# A nanobody against a Triticinae leucine-rich repeat domain

A phenylalanine stood out on the strands of this site, with histidines nearby and acidic loops along the edge. The target was a disease resistance R13L4/SHOC-2-like LRR domain-containing protein from Triticinae, possibly just one domain of it, and the binder was a nanobody.

Target sequence: EIEEDEEEFLSSICELGKAGLESLHIFVKEAADEYFERSWFPDPQCGLRELIIAGDSLSKVPTWVASLVNLEKLCISMDVINESDVEILRSLPSLRHLHIHVYEDDVESRAAMEKAMKEHPNRPTLVWYED

Starting nanobody: QVQLVESGGGLVQPGGSLRLSCAASGFRFRGFNVAWFRQAPGKEREGVSWLRSSGGTTTYVDSVKDRFTISRHNANNTVYLQMNMLKPEDTAIYYCAAASVFTESDEPSGFLYWGQGTQVTVSS

Predicted structure:
């Protein structure tokens, strides 16, 4: 739960990653998008390999996710998928597993993400969670 | 604040039926797997039934299969457990629980939110 100091929170994630934390599970509570929209970048040496963002969905992939260069598995709940989200996930150099839950699915966005993952150097496994 | 509140427990004769309800609030219910667990006196908490948010798959522990039915009604943020042909060994405190859609474990440790429980007693 992140409500008050997102800069301190993001710094803490990076410090934990440097200290050996490899997996992080975050539950997003209502209307938390602005906490994830800050465009400051954690230390690229952050060692986080698995990130799970669940709970209430996000309207977009947080931009700081793009800085997690060692991230191998992402599980994320989203309202919808936008083109900018696809671009962020396409850019993750170590990504091998992508698990997506989407509240408002659509065919074009799904197809774009599937194409992006097939063209990705690691060809990450893509799993869709539909309710 | 997140809450799961069970209701519908009580005393029932063997062979009878009960319907448990679990009202969820404080989180986006649709995005969670839900389950019922139970704990009999002196025993470990055990899973009873599970309902996956994605795909709607239901599973049951063997001892309740074909007698119990789990269901959910997303518009009302409610999980149900219909219990038919009740036996004395079904006597327990029943707990509603929720886990992220990504959780693969059926064990209690995989569940994030828990209700306080409702007592079901099956006795003559």

Every structure here was modelled, and every gain or loss was a computational estimate, not a measurement. Residues are numbered sequentially along each chain, without an antibody numbering scheme. Each candidate was made from, and compared with, the parent sequence, meaning the best design up to that point. Swaps always refer to the nanobody.

## The strand face and its rim

The first candidate was R30N/V101N. In the nanobody, Arg30 of CDR1 had packed on the target's Tyr103 and formed a salt bridge with its Asp131, while Val101 of CDR3 lay against the target's His101 and Tyr129. Predicted binding was far weaker, and the model could not place the binder reliably. Losing a charge pair or putting an amide against aromatic rings could each have been costly, but the two swaps could not be separated.

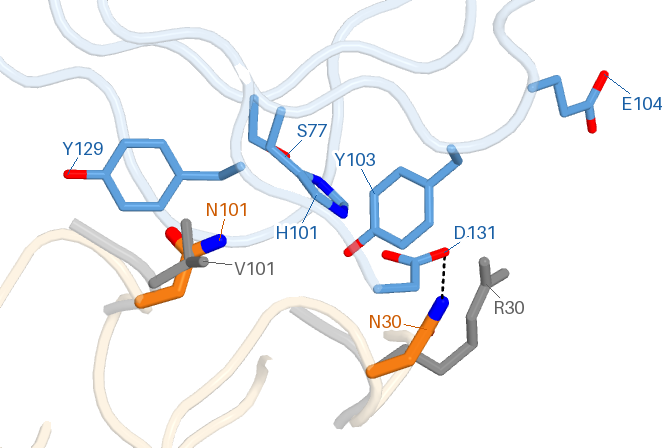
R30N/V101N near the target's His101, Tyr103, Tyr129 and Asp131, with old side chains gray, new ones orange and target residues blue. Only one of the repeated predictions is pictured each time, with dashes for its possible hydrogen bonds; a bond that most other predictions lack is treated as absent in the text.

F102T changed a CDR3 ring that rested on the target's Ala54, Cys75, Ile76, His99, His101 and Tyr129. Predicted affinity fell sharply. No trustworthy pose emerged, probably because a small, partly polar threonine could not cover so broad a patch.

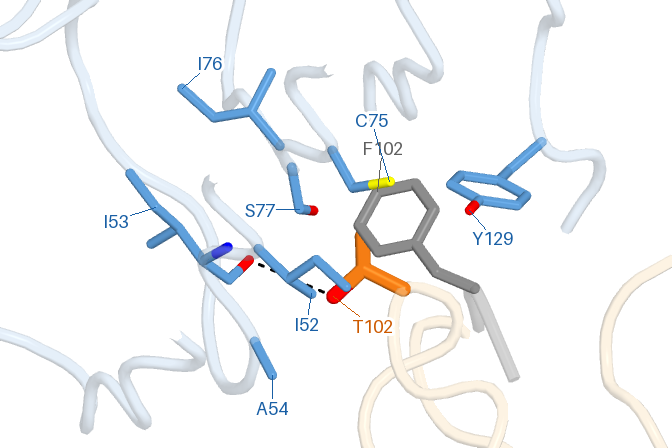
F102T with the target's Ile52, Ala54, Cys75, Ile76 and Tyr129.

F102L put leucine in place of the same ring on the strand face. This candidate scored far below the parent sequence, again without a dependable pose. Hydrophobicity alone was apparently insufficient, which pointed to the size and flat shape of phenylalanine.

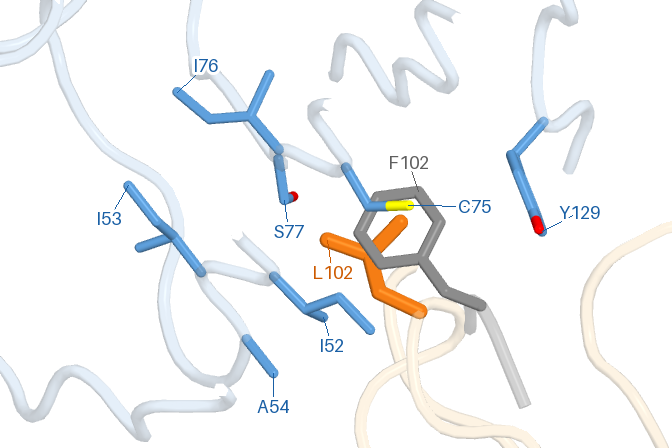
F102L beside the target's Ala54, Cys75, Ile76 and Tyr129.

G31L added a side chain in CDR1, where glycine had only grazed the target's His101 and Tyr103. The predicted effect was strongly negative, and the binder's placement became uncertain. There may have been no room for leucine, or the loop may have needed a backbone conformation that glycine adopts more easily.

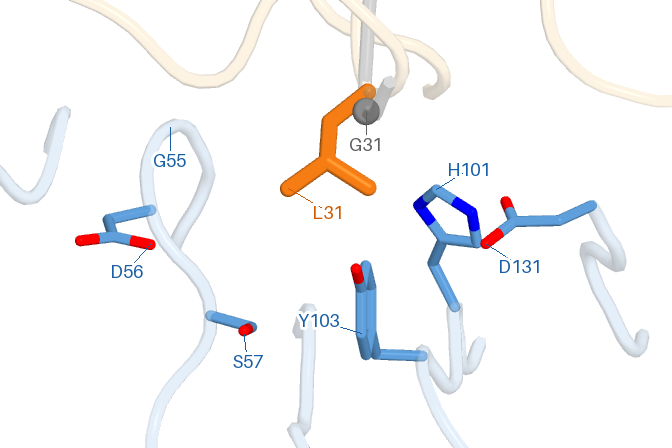
G31L among the target's Asp56, His101 and Tyr103.

## Around the aromatic contacts

In F32Y/L112I, both original residues had leaned on the target's Phe27, and the binder's Phe32 also touched the target's Gly55. Predicted binding was stronger, and this became the parent sequence. Tyr32 kept the ring's packing and added a hydrogen bond to the target's Asp56. Ile112 stayed on Phe27, and the binder's Phe102 gained contact with the target's Ser77. A hydroxyl able to reach a carboxylate was a plausible source of the gain, although neither swap was tested alone.

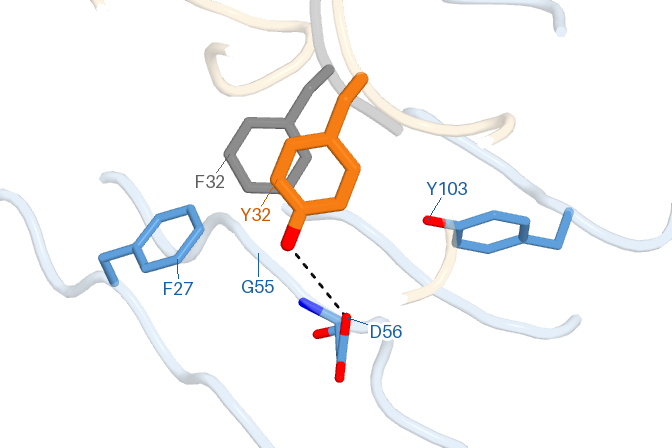
F32Y, from the F32Y/L112I candidate, with the target's Phe27, Gly55 and Asp56.

F102L was then tried in this background, where the ring's footprint also included the target's Ile52 and Ser77. Predicted affinity dropped steeply. Once more there was no reliable pose, so the swaps elsewhere did not seem to have relieved the need for the ring.

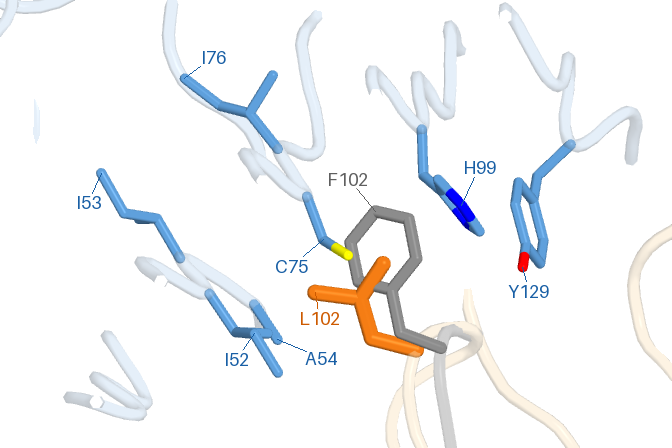
F102L laid onto the earlier design's pose, near the target's Ile52, Cys75, Ile76, His99 and Tyr129.

## CDR1 and the acidic loops

R30L replaced an arginine that packed on the target's Tyr103, hydrogen-bonded to its backbone and paired with Asp131. The swap was expected to reduce affinity greatly. Leu30 bonded to Tyr103 through its own backbone and touched Asp131, but had no charge to offer. The binder's Ser53 gained a hydrogen bond to Asp131, while its Arg28 and Tyr32 lost theirs to the target's Asp56, and Arg28 also let go of Ser57. Removing the salt bridge seemed to have unsettled the rest of CDR1.

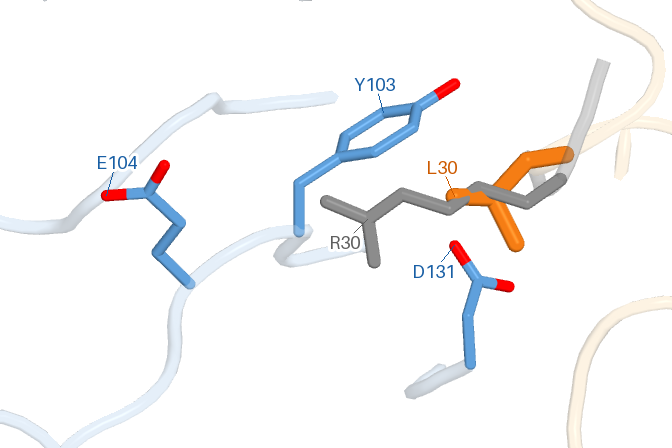
R30L facing the target's Tyr103, Glu104 and Asp131.

Y32L removed the ring that lay on the target's Phe27 and Gly55 and donated a hydrogen bond to Asp56. The candidate scored below the parent sequence. Leu32 hardly reached Phe27. The binder's Arg28 gave up its salt bridge with the target's Asp79 and its hydrogen bonds to Asp56 and Ser57, pairing with Asp56 by charge instead. The aromatic ring probably both filled this space and helped position the loop.

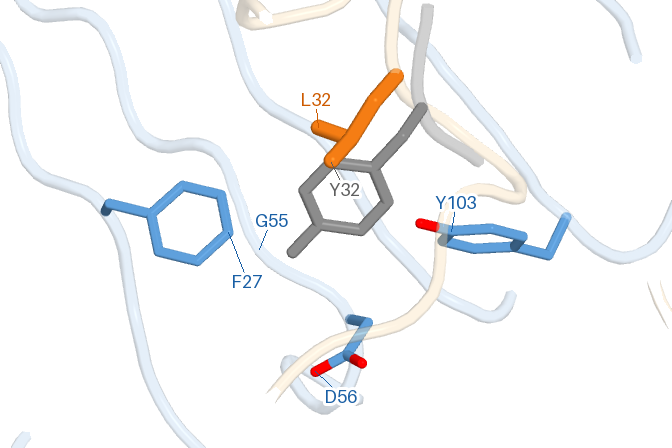
Y32L with the target's Phe27, Gly55 and Asp56.

R28T shortened an arginine that packed on the target's Asp56 and Tyr103, hydrogen-bonded to Asp56 and Ser57, and formed a salt bridge with Asp79. Predicted binding was weaker. Thr28 made no lasting contact, the binder's Tyr32 lost its bond to Asp56, and its Phe102 left the target's Ser77. The Ser53 bond to the target's Asp131 appeared again without making up the difference. Threonine presumably lacked both the reach and the charge for this acidic edge.

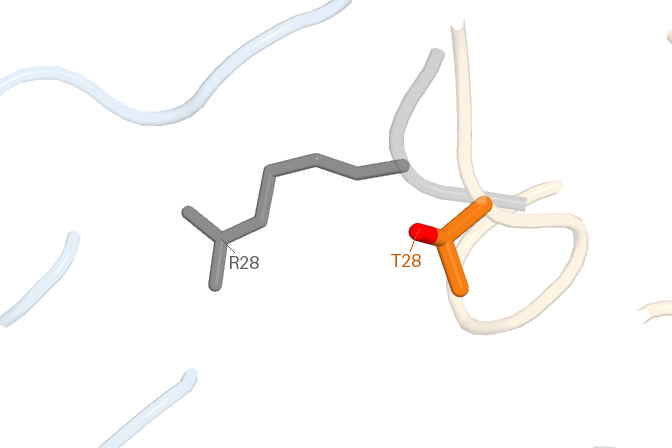
R28T, with the old binder laid onto the new pose and no target residue close enough to be drawn.

F27W/S54T combined swaps in CDR1 and CDR2. The binder's own Phe27 had merely brushed the target's Asp56, while its Ser54 packed on the target's Tyr129 and Glu130 and hydrogen-bonded to the Glu130 backbone. The predicted effect was negative. Trp27 remained marginal, and Thr54 kept the packing but lost the bond. The binder's Arg28 and Tyr32 also lost hydrogen bonds to Asp56. Extra bulk at either position might have shifted the loops.

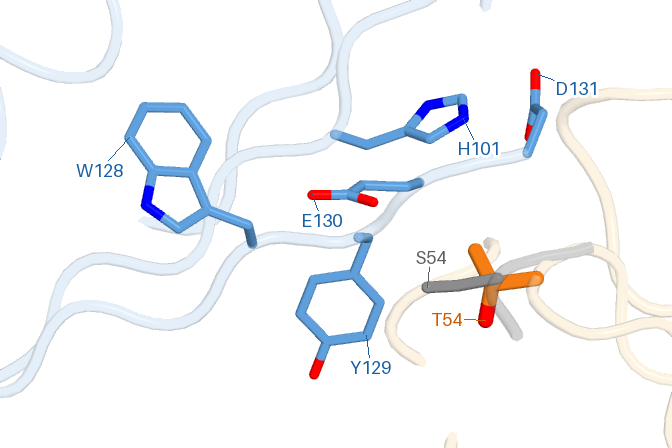
S54T, from the F27W/S54T candidate, beside the target's Tyr129, Glu130 and Asp131.

## The His25 corner and the target's C-terminal tail

S100D altered a CDR3 serine that packed on the target's Phe27. Predicted affinity rose, and the swap joined F32Y/L112I in the parent sequence. Asp100 kept that contact, touched the target's Ala54 and hydrogen-bonded to its His25. A short carboxylate seemed well placed to accept a bond from the histidine ring, although changes elsewhere may have contributed. The binder's Arg28 gained a salt bridge with the target's Glu104 while losing its bond to Ser57. Tyr32 shifted its packing from the target's Gly55 to Asp56, and Phe102 came off Ala54.

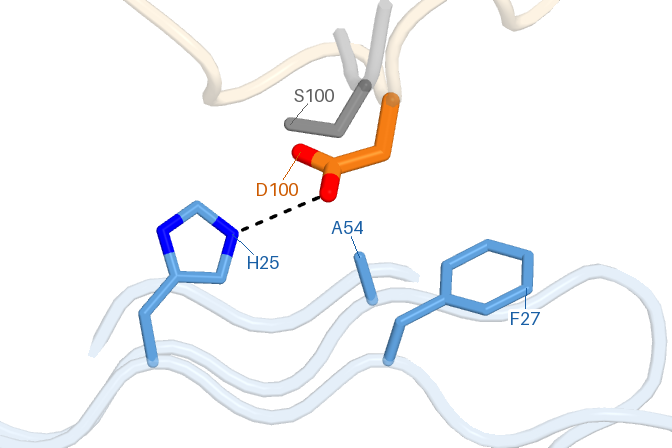
S100D with the target's His25, Phe27 and Ala54.

S53G removed a CDR2 side chain that only skimmed the target's Glu130 and Asp131. Predicted binding was much weaker. Gly53 made no persistent contact, the binder's Gly55 lost its backbone hydrogen bond with Glu130, and its Arg30 stopped packing on the target's Tyr103. The serine's own contacts hardly explained so large a loss, but glycine may have loosened the loop that held the target's tail.

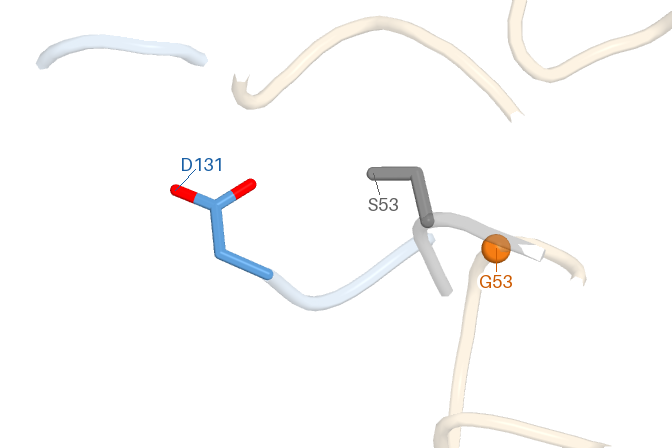
S53G near the target's Asp131.

D100L exchanged the aspartate that bonded to the target's His25 and packed on Phe27 and Ala54 for a nonpolar residue of similar shape. The candidate scored far below the parent sequence. The model found no convincing pose, perhaps because leucine crowded the histidine while offering it no hydrogen bond.

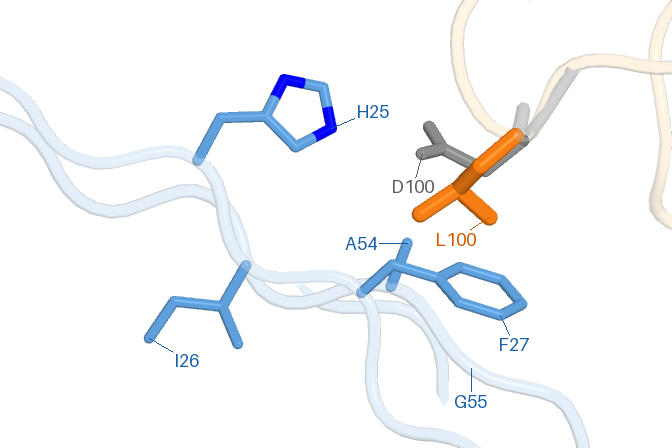
D100L laid onto the earlier design's pose, beside the target's His25, Phe27 and Ala54.

D100M put a longer, more flexible chain in place of that same partner of the target's His25. This was expected to reduce affinity severely, and the pose was again unresolved. Flexibility apparently did not help at a position that had so far accepted only short, polar residues.

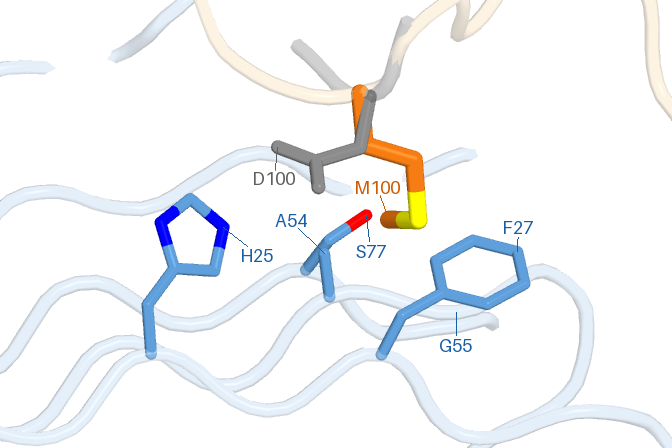
D100M laid onto the earlier design's pose, among the target's His25, Phe27, Ala54 and Gly55.

## The charged side chains of CDR1 and CDR3

R28T was revisited now that the arginine bridged to the target's Asp79 and Glu104, hydrogen-bonded with Asp56, and packed on Asp56 and Tyr103. Predicted affinity fell. Thr28 only grazed Tyr103, and the binder's Tyr32 lost its packing on Asp56, although its Ser53 picked up the bond to the target's Asp131. As before, the likely cost was the loss of a long, positive side chain among acids.

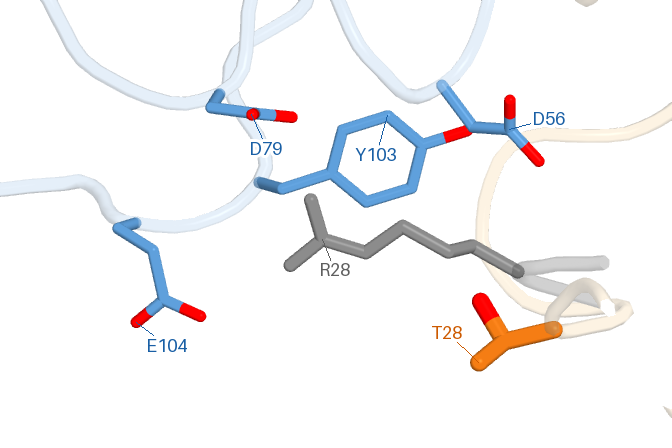
R28T with the target's Asp56, Asp79, Tyr103 and Glu104.

D100E lengthened by one methylene the acid that met the target's His25, Phe27 and Ala54. The predicted effect was strongly negative. Glu100 kept all those contacts and also packed on His25, and the binder's Phe102 regained Ala54. However, its Ser54 and Gly55 both lost their hydrogen bonds with the target's Glu130, and Tyr32 came off Asp56. The longer chain probably held its local bond by displacing the nanobody, at the expense of CDR2.

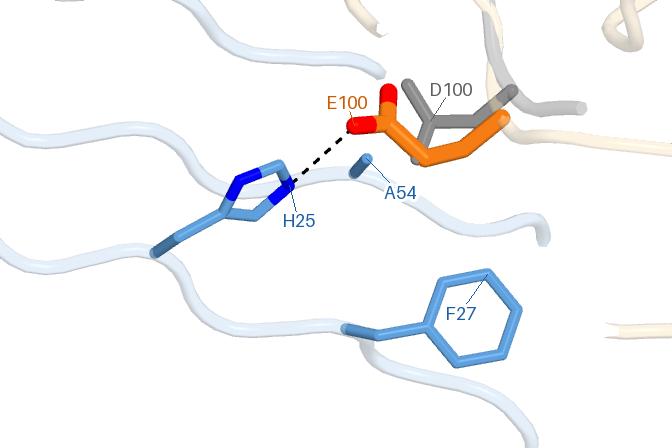
D100E against the target's His25, Phe27 and Ala54.

R30T put a small polar residue where arginine packed on the target's Tyr103 and Asp131, bonding to the backbone of the former and pairing with the charge of the latter. Predicted binding was weaker. Thr30 scarcely touched either residue, and the other contacts held, so the loss most likely came from the arginine's own interactions.

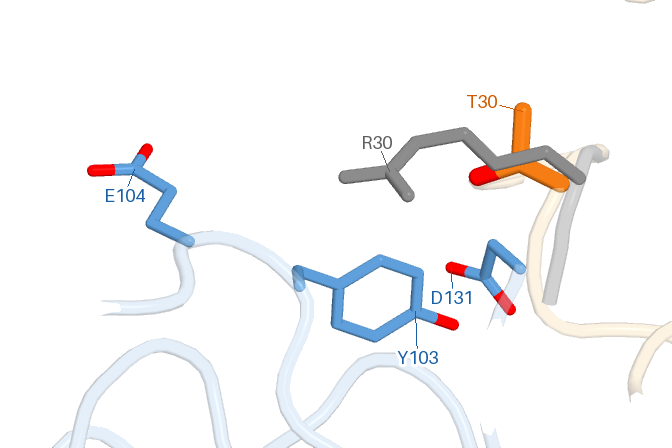
R30T near the target's Tyr103, Glu104 and Asp131.

R30I replaced that same arginine, on the target's Tyr103 and Asp131, with a branched hydrocarbon. The candidate scored far below the parent sequence. Ile30 packed on both residues without any polar bond. The binder's Ser53 bonded to Asp131, but its Arg28 lost both packing and hydrogen bonds with the target's Asp56. Like leucine, isoleucine seemed to add a disturbance of CDR1 to the lost salt bridge, which may explain why both fared worse than threonine.

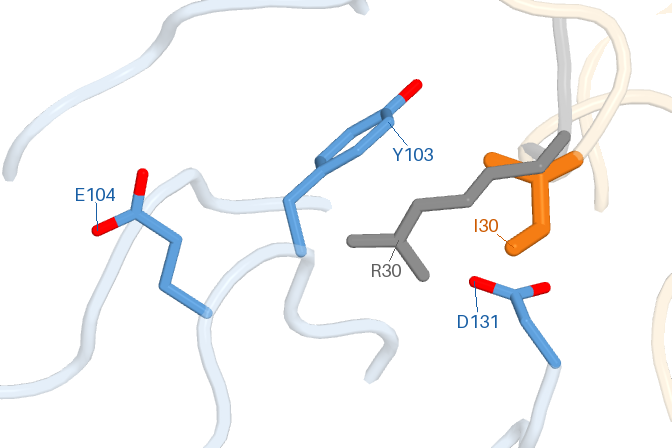
R30I beside the target's Tyr103, Glu104 and Asp131.

## What the target asked of a binder

The best design carried F32Y/S100D/L112I. Its predicted binding was far stronger than that of the starting nanobody, and its interface was modelled with confidence.

Final nanobody: QVQLVESGGGLVQPGGSLRLSCAASGFRFRGYNVAWFRQAPGKEREGVSWLRSSGGTTTYVDSVKDRFTISRHNANNTVYLQMNMLKPEDTAIYYCAAADVFTESDEPSGFIYWGQGTQVTVSS

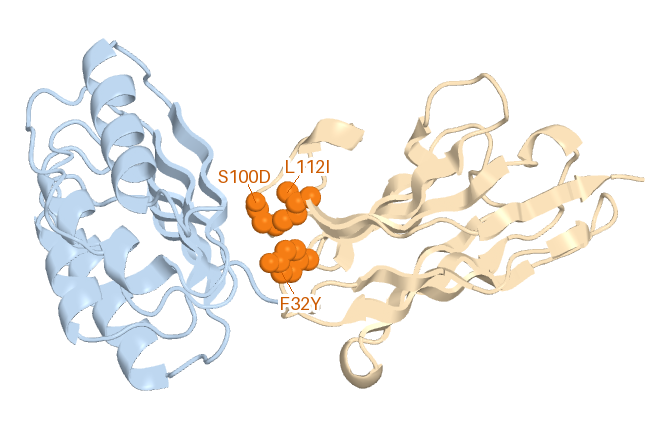
The whole final complex, with the target pale blue, the binder pale orange and the side chains that differ from the start as orange spheres.

On the strand face, the predictions favored a broad aromatic ring at binder position 102, lying on the target's Ile52, Cys75, Ile76, Ser77, His99 and Tyr129, with Val101 packed alongside. The target's Phe27 was covered by the binder's Tyr32, Ile112 and Tyr113, with the Tyr32 hydroxyl reaching the target's Asp56. Position 100 called for a short, polar side chain, and aspartate bonded to the target's His25 did best.

Along the acidic rim, the predictions favored long, positive side chains: the binder's Arg28 for the target's Asp79 and Glu104, and Arg30 for its Asp131. They also favored keeping Gly31 and the CDR2 stretch of Ser53, Ser54 and Gly55, which held the target's tail at Glu130.

The swaps to avoid were smaller, nonaromatic residues at binder positions 32 and 102, uncharged ones at 28 and 30, bulk at 31, glycine at 53, and longer or nonpolar chains at 100. Keeping a local contact was not enough when the modelled loops lost their bonds elsewhere.